# Minibinder variants against the immunity protein CdiI

The target is the ribonuclease toxin immunity protein CdiI from Paenibacillus.

Target sequence: MLSQITDKKTQQELMERFFWFIGDGYFLDALHAYKKGEGFGIESIACLFHDEFQPWEETYFGNSGVAYIEEQDPYEESLMFVMNYQEFYRHLQQNSDKYLIKFPQKKIEVEECLNAYREKFNINDLSKE

Starting binder: GAPYVVRTRILSDEQLRRIVRAFPDSLARQGLPIDDEDEQVAAVRERGAVKLNDYAYARALLR

Here is the predicted structure of the unmutated complex.
């Protein structure tokens, strides 16, 4: 069973939980996957692009976009939050900023990954917006 | 599919056997190309976490 999350606070909590599980150890691995349009999962949470889903699956959300999915205990609904590529880019920026406070020496690598993502998905980086 | 990180210390031996049978190439790339299945299971558990190359398939095996 699947529950689409429409509440903004619950959406924020799911995003925060995903990046908390990613932690400092897997953040760059995840970013390198996202720049190529690949998802990344850890434990019971994943952030997946639309091409991970087949049209016959309950989790299918079309031909575009990215979703967080969290599996619950075996008999409970999975949680899902779908967003477009621009919205996901903002999540990547926010978490990159947090990461770079701790690891400023990684700035070039992080910026290269973010640039690759923008080029792949035709995102404008308007930092003041 | 999508890359997937799983913590291996909390997994059962049966779950680990499913993982080692399903992801030989992923494990080989991480320095775990062990032919003996019981030895491979022990090594994967000792590693603590492994990266697999298919989230959906790995989750299905762990259910």
């Amino acid at each position: 069973m699947l529950s689409q999350i429409t509440d903004k606070k619950t959406q924020q909590e799911l995003m925060e939980r995903f990046f908390w599980f990613i932690g400092d150890g897997y953040f760059l691995d995840a970013l390198h996957a996202y720049k190529k349009g690949e998802g990344f999962g850890i434990e019971s949470i994943a952030c997946l692009f639309h091409d991970e889903f087949q049209p016959w699956e309950e989790t299918y959300f079309g031909n575009s976009g990215v979703a967080y999915i969290e599996e619950q205990d075996p008999y409970e609904e999975s949680l899902m939050f779908v967003m477009n590529y621009q919205e996901f880019y903002r999540h990547l920026q926010q978490n990159s900023d947090k990461y770079l406070i701790k690891f400023p020496q990684k700035k070039i690598e992080v910026e290269e990954c973010l640039n690759a993502y923008r080029e792949k998905f035709n995102i404008n980086d308007l930092s003041k917006e | 599919g999508a890359p997937y990180v799983v913590r291996t210390r909390i997994l059962s031996d049966e779950q680990l056997r499913r993982i080692v049978r399903a992801f030989p190439d992923s494990l080989a790339r991480q320095g775990l190309p062990i032919d003996d299945e019981d030895e491979q299971v022990a090594a994967v558990r000792e590693r603590g976490a492994v990266k697999l190359n298919d989230y959906a398939y790995a989750r299905a095996l762990l259910r």

All structures and outcomes here are computed predictions, untested by experiment.

## Ala2Gly, Tyr4Ile and Tyr55Phe

The starting binder is the first template. Its loop residue Ala2 touches target Gly39 and makes a backbone hydrogen bond to target Glu52. Tyr4, on the binder's first strand, lies along target Gly41, Ile42 and Glu43, hydrogen-bonding to the Glu43 backbone. Tyr55, on its fourth helix, rests against target Ala46 and Leu48 and hydrogen-bonds to target Glu71.

Mutating all three is predicted to destabilize the complex, and no reliable binding mode emerges. Losing the tyrosine hydroxyls may contribute, but the mutations cannot be judged separately.

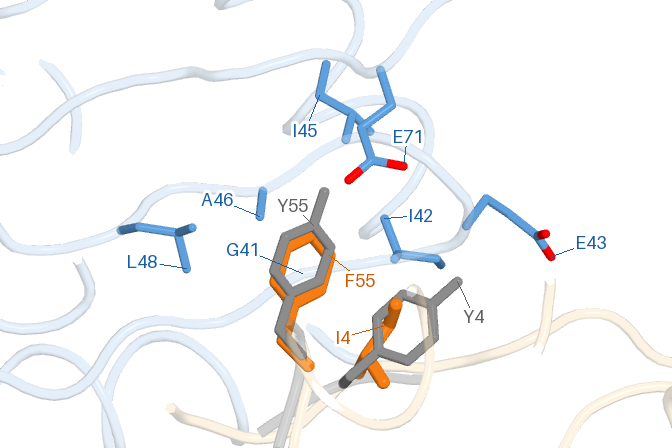
Tyr55Phe and Tyr4Ile near target Gly41, Glu43, Leu48 and Glu71, with old side chains gray, new ones orange and target residues blue. Throughout, dashed lines are the polar contacts of just the one model drawn; a bond that most other predictions lack is treated as absent in the text.

## Pro3Leu and Arg59Gly

Binder Pro3 sits against target Phe40 and pairs backbones with target Gly41. Arg59, on the fourth helix, forms a salt bridge with target Glu71 and a hydrogen bond to the target's Glu43 backbone.

Computed binding drops sharply, leaving the binder's placement uncertain. Glycine cannot supply arginine's polar contacts, and leucine lacks proline's rigidity, so either could be responsible.

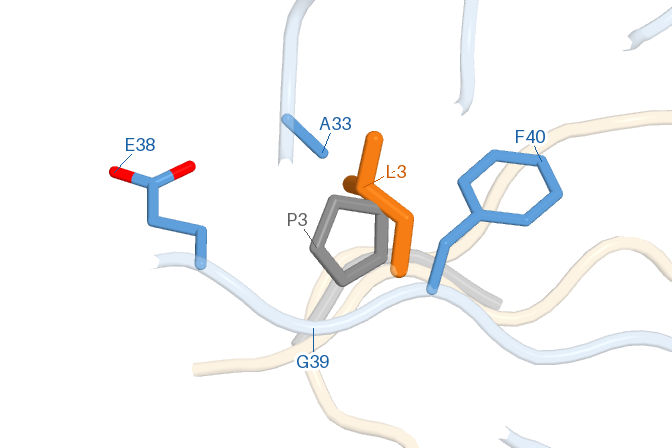
Pro3Leu beside target Glu38, Gly39 and Phe40.

## Ala49Arg and Tyr55His

Ala49, on the binder's second strand, only grazes target Tyr26, while Tyr55 spans target Ala46, Leu48 and Glu71.

This pair is predicted to be severely damaging and yields no trustworthy complex. Histidine may be too short to bridge the same residues, or arginine may fit poorly at 49.

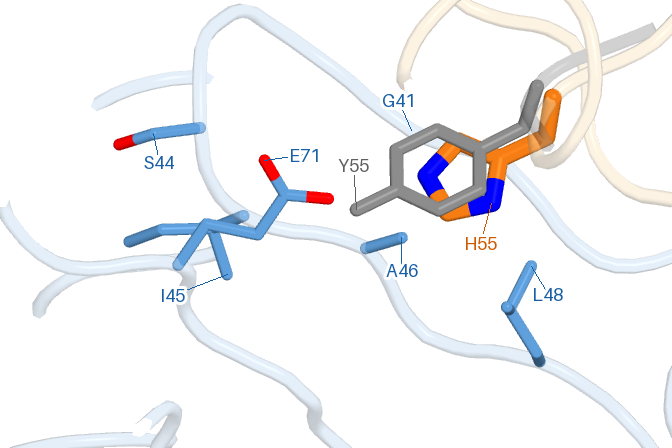
Tyr55His near target Ala46, Leu48 and Glu71, with the variant overlaid on the template's pose.

## Arg7Lys, Ala49Glu and Tyr55Phe

Arg7, on the binder's first strand, holds target Glu43 through packing, a salt bridge and a backbone hydrogen bond. Ala49 is at the edge of target Tyr26, and Tyr55 donates a hydrogen bond to target Glu71.

The combination is predicted to be tolerated, with about the same binding, and the template stays. Lys7 retains only the packing, whereas Glu49 rests on and hydrogen-bonds to target Tyr26. Phe55 loses the Glu71 bond but covers target Gly41, Ile45, Ala46 and Leu48. Gains may offset losses, and the hydroxyl at 55 appears dispensable in this setting.

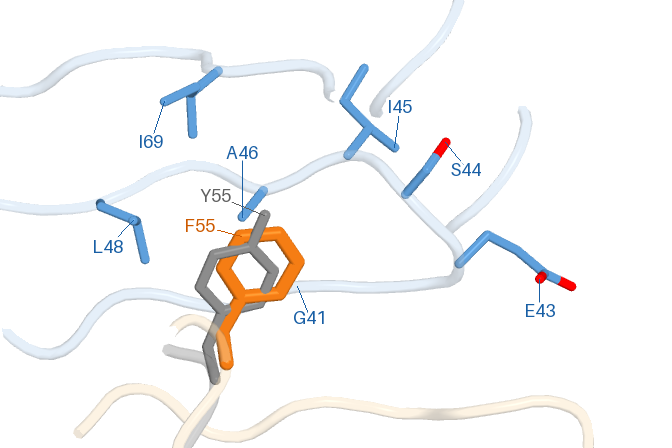
Tyr55Phe among target Gly41, Ile45, Ala46 and Leu48.

## Tyr4Met and Tyr55Leu

The binder's Tyr4 covers target residues 41 to 43, and Tyr55 covers target Ala46 and Leu48; each also makes a hydrogen bond.

Replacing both is expected to reduce affinity, and the binder finds no convincing position. Methionine and leucine are hydrophobic but cannot reproduce those hydrogen bonds, which may be part of the cost.

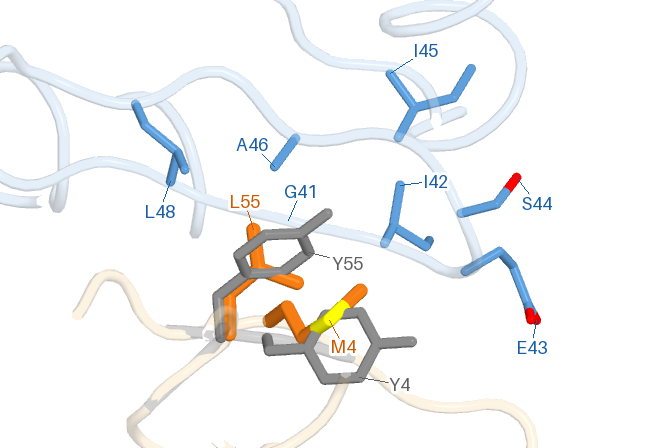
Tyr4Met and Tyr55Leu near target Gly41, Glu43, Ala46 and Leu48, with the variant overlaid on the template's pose.

## Tyr4Arg, Val5Phe and Arg59Asp

Binder Val5 nestles among target Tyr26, Phe40 and Ile42, and its backbone pairs with target Gly41 and Glu43. Neighboring Tyr4 lies along the same target segment, and Arg59 bridges to target Glu71.

The variant is predicted to destabilize the complex greatly, with no dependable pose. Aspartate would face a like charge in Glu71, though a crowded Phe5 or the loss of Tyr4 could matter as much.

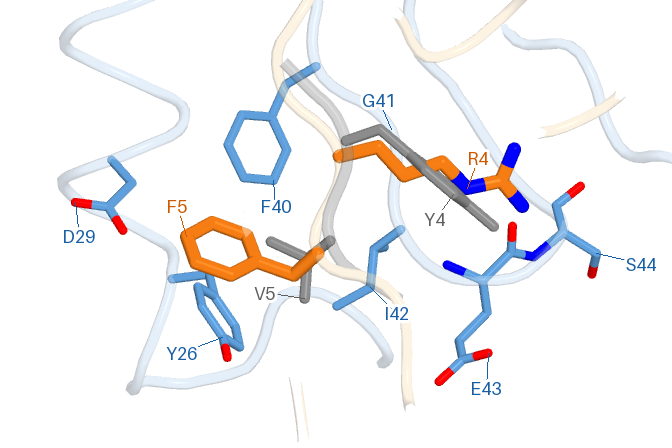
Val5Phe and Tyr4Arg near target Tyr26, Phe40, Ile42 and Glu43, with the variant overlaid on the template's pose.

## Val5Phe and Lys51His

Val5 occupies the hydrophobic patch around target Phe40. Lys51, on the binder's second strand, forms a salt bridge with target Asp29.

Computed binding falls steeply, and the docking is unresolved. Phenylalanine may be too bulky to let the backbones pair, while the shorter, mostly neutral histidine is a poor partner for aspartate.

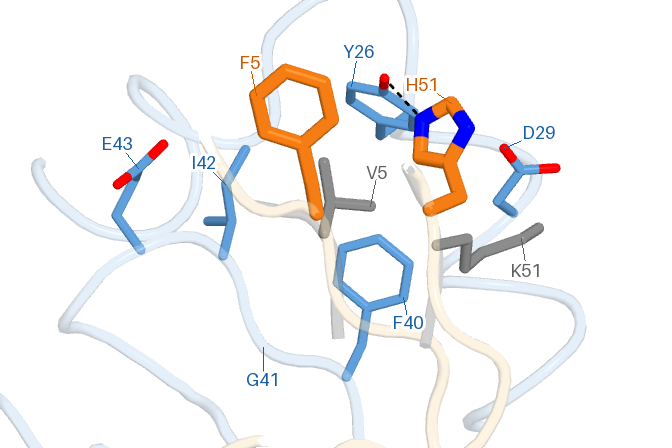
Val5Phe and Lys51His beside target Tyr26, Asp29, Phe40 and Ile42.

## Tyr55Arg

Binder Tyr55 lies on target Ala46 and Leu48, with its hydroxyl bonded to target Glu71.

Arginine here is predicted to stabilize the complex, and the variant becomes the template. Arg55 keeps the packing and replaces the hydrogen bond with a salt bridge. It probably suits the site because its aliphatic stem covers the nonpolar residues while its charged tip reaches the carboxylate. Elsewhere, binder Lys51 gains contact with target Phe40, and Ala2 loses its bond to target Glu52.

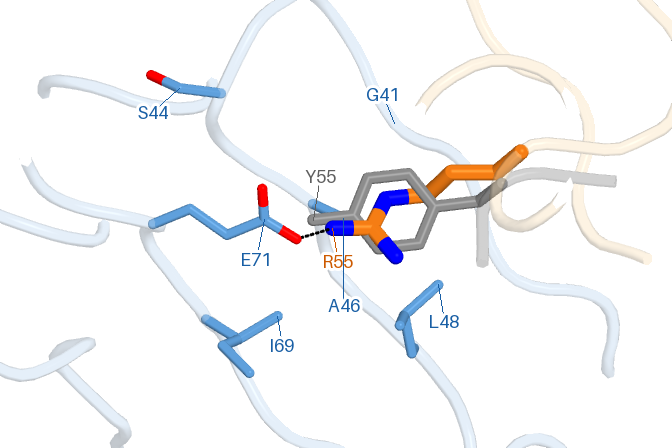
Tyr55Arg with target Ala46, Leu48 and Glu71.

## Tyr4His

Binder Tyr4 lays its ring along target Gly41, Ile42 and Glu43 and hydrogen-bonds to the Glu43 backbone.

This mutation alone is expected to reduce affinity greatly, and no credible pose remains. The smaller ring probably cannot provide both the coverage and the reach, which fits the setbacks in variants carrying isoleucine, methionine or arginine here.

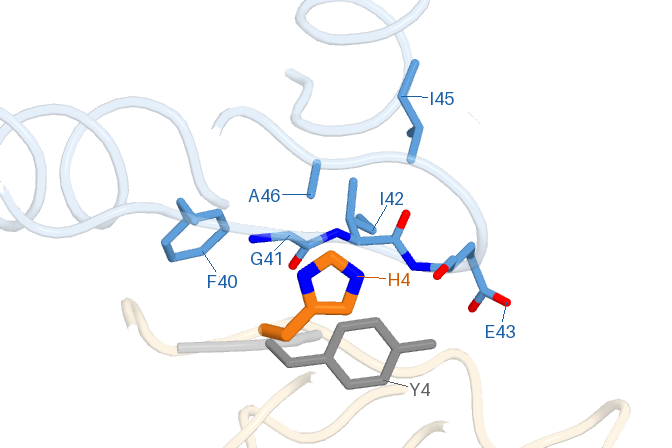
Tyr4His along target Gly41, Ile42 and Glu43, with the variant overlaid on the template's pose.

## Arg7Met and Pro33Ala

In the current template, Arg7 contacts target Glu43, bonds to it through its own backbone, and hydrogen-bonds to the backbone of target Phe21. Binder Pro33 is in a loop with no lasting target contact.

Computed binding goes up, and both mutations are carried forward. Met7 gives up the Phe21 bond, keeps the Glu43 contacts and adds packing against target Ile42. That hydrophobic contact is a plausible reason, although Ala33, still off the interface, could act through the fold.

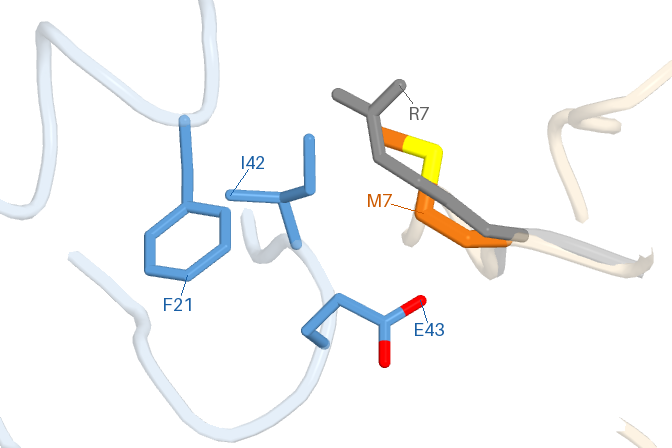
Arg7Met beside target Phe21, Ile42 and Glu43.

## Ile10Asn, Ser12Pro and Ala56Ser

Ile10 and Ser12 are binder loop residues, and Ala56 is on the fourth helix. None touches the target consistently.

Together the mutations are predicted to be advantageous, so they enter the template. The new residues also stay off the interface, and binder Arg59 loses a contact with target Ser44. Contacts do not explain the gain; an effect on the binder's own conformation is possible.

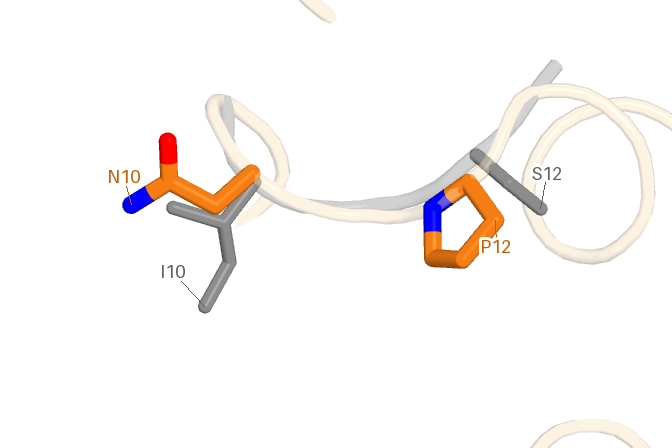
Ile10Asn and Ser12Pro, with no target residue close enough to be drawn.

## Lys51His and Arg63Lys

Binder Lys51 pairs with target Asp29, while Arg63, at the end of the chain, now only brushes target Glu71.

The predicted effect is highly damaging, and the binder cannot be placed reliably. Losing the Asp29 salt bridge is the likelier cause, since the change at 63 is conservative and peripheral, but neither mutation is tested alone.

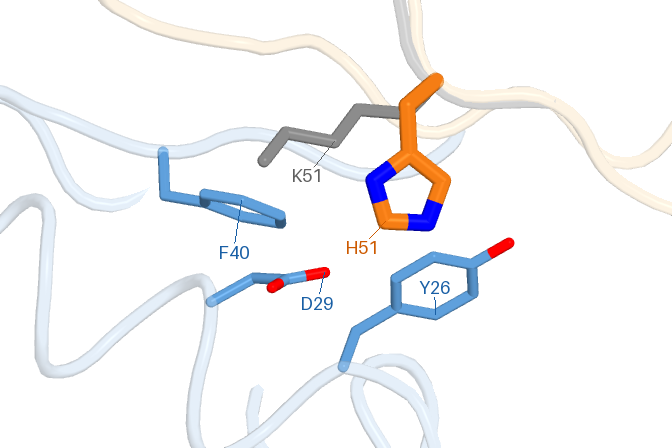
Lys51His near target Tyr26, Asp29 and Phe40, with the variant overlaid on the template's pose.

## Ala49Val

Binder Ala49 now rests against target Tyr26.

Valine is predicted to destabilize the complex severely, leaving no well-defined pose. Size alone is an unlikely explanation, because the longer glutamate was accommodated in an earlier variant. Branching close to the backbone may crowd Tyr26, though the contacts do not establish this.

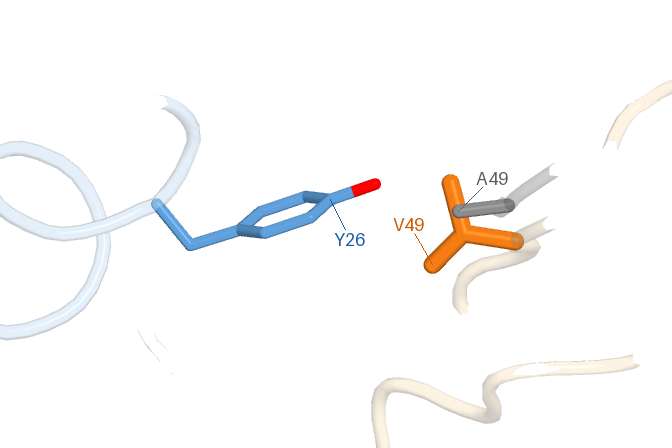
Ala49Val next to target Tyr26.

## Val6Ile, Ala49Tyr and Arg59Tyr

Val6, on the binder's first strand, lightly touches target Glu43. Ala49 meets target Tyr26, and Arg59 links target Glu71 with the Glu43 backbone.

Computed binding goes down markedly, and the binder docks differently. Tyr49 now contacts target Gly39, Phe40, Gly41, Ala46 and Leu48 and hydrogen-bonds to target Glu52. Tyr59 lies on target Pro74, and Ile6 has no persistent partner. The new contacts apparently fail to compensate for the original arrangement.

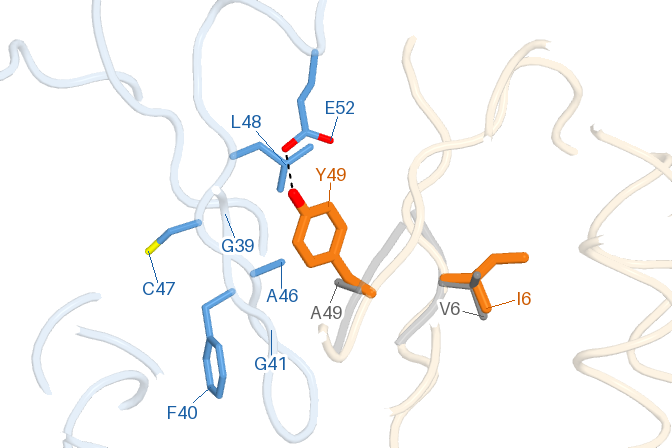
Ala49Tyr and Val6Ile with target Phe40, Ala46, Leu48 and Glu52, with the old binder overlaid on the new pose.

## Gly1Arg, Met7Arg and Arg55Tyr

Binder Gly1 just reaches target Glu52. Met7 lies against target Ile42 and Glu43, and Arg55 bridges to target Glu71; both return to their starting residues here.

A large loss of affinity is expected. Arg1 touches Glu52 without forming a salt bridge, Arg7 loses the Ile42 contact, and Tyr55 offers Glu71 a neutral hydrogen bond. Binder Ala49 also leaves target Tyr26, while Arg59 regains target Ser44. The reversions probably undo earlier gains, though Arg1 may share the blame.

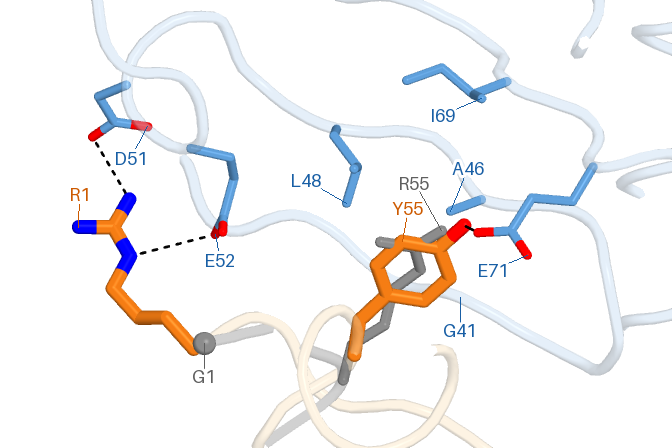
Arg55Tyr and Gly1Arg near target Ala46, Leu48, Glu52 and Glu71.

## Val5Gln

Binder Val5 sits among target Tyr26, Phe40 and Ile42, where the two backbones pair.

With glutamine, computed binding plunges and the pose becomes indeterminate. As with phenylalanine, the side chain may be too large for the patch, and it would also put a polar amide in hydrophobic surroundings.

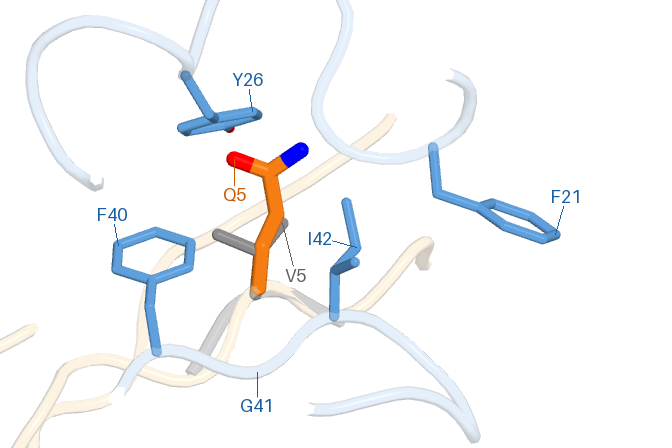
Val5Gln near target Tyr26, Phe40 and Ile42, with the variant overlaid on the template's pose.

## Ala49Ser, Arg55Gly and Arg63Met

Binder Ala49 contacts target Tyr26, Arg55 spans target Ala46, Leu48 and Glu71, and Arg63 skims Glu71.

These mutations are predicted to be very damaging, and no firm binding mode is found. Glycine removes the packing and salt bridge at 55 and may weaken the helix, making it the leading suspect among the three.

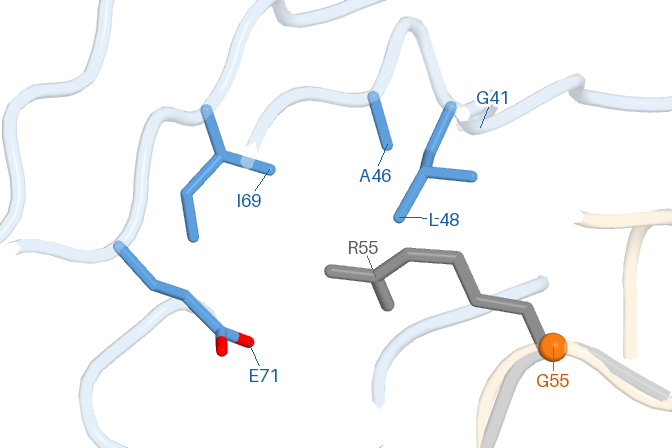
Arg55Gly near target Ala46, Leu48 and Glu71, with the variant overlaid on the template's pose.

## Final design and what the target favors

The best design carries Arg7Met, Ile10Asn, Ser12Pro, Pro33Ala, Tyr55Arg and Ala56Ser. It is predicted to bind far better than the starting binder, with a confidently modelled interface.

Final binder: GAPYVVMTRNLPDEQLRRIVRAFPDSLARQGLAIDDEDEQVAAVRERGAVKLNDRSYARALLR

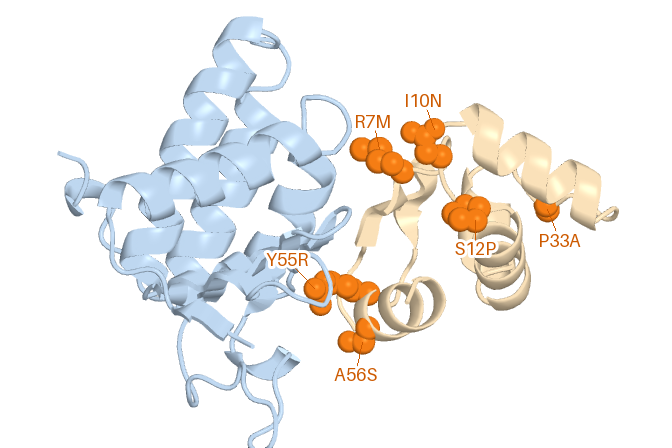
The whole final complex, with the target pale blue, the binder pale orange and side chains that differ from the start as orange spheres.

The predictions favor a binder whose Pro3, Val5 and Met7 hydrogen-bond through their backbones to target Gly41 and Glu43. Along this stretch, position 4 does best with tyrosine, and position 5 with a compact hydrophobic side chain facing target Tyr26, Phe40 and Ile42. Methionine at 7 extends the packing on Ile42, though its benefit is not isolated. Alanine at 49 sits well against target Tyr26.

Around this core, the predictions favor long, positively charged side chains: Lys51 for target Asp29, and Arg55 and Arg59 for target Glu71, with Arg55 also covering target Ala46 and Leu48. The evidence is clearest for Arg55, since positions 51 and 59 change only alongside others.

Single mutations argue against histidine at 4, glutamine at 5 and valine at 49. Combined mutations suggest also avoiding phenylalanine at 5 and the loss of charge at 51 or 59.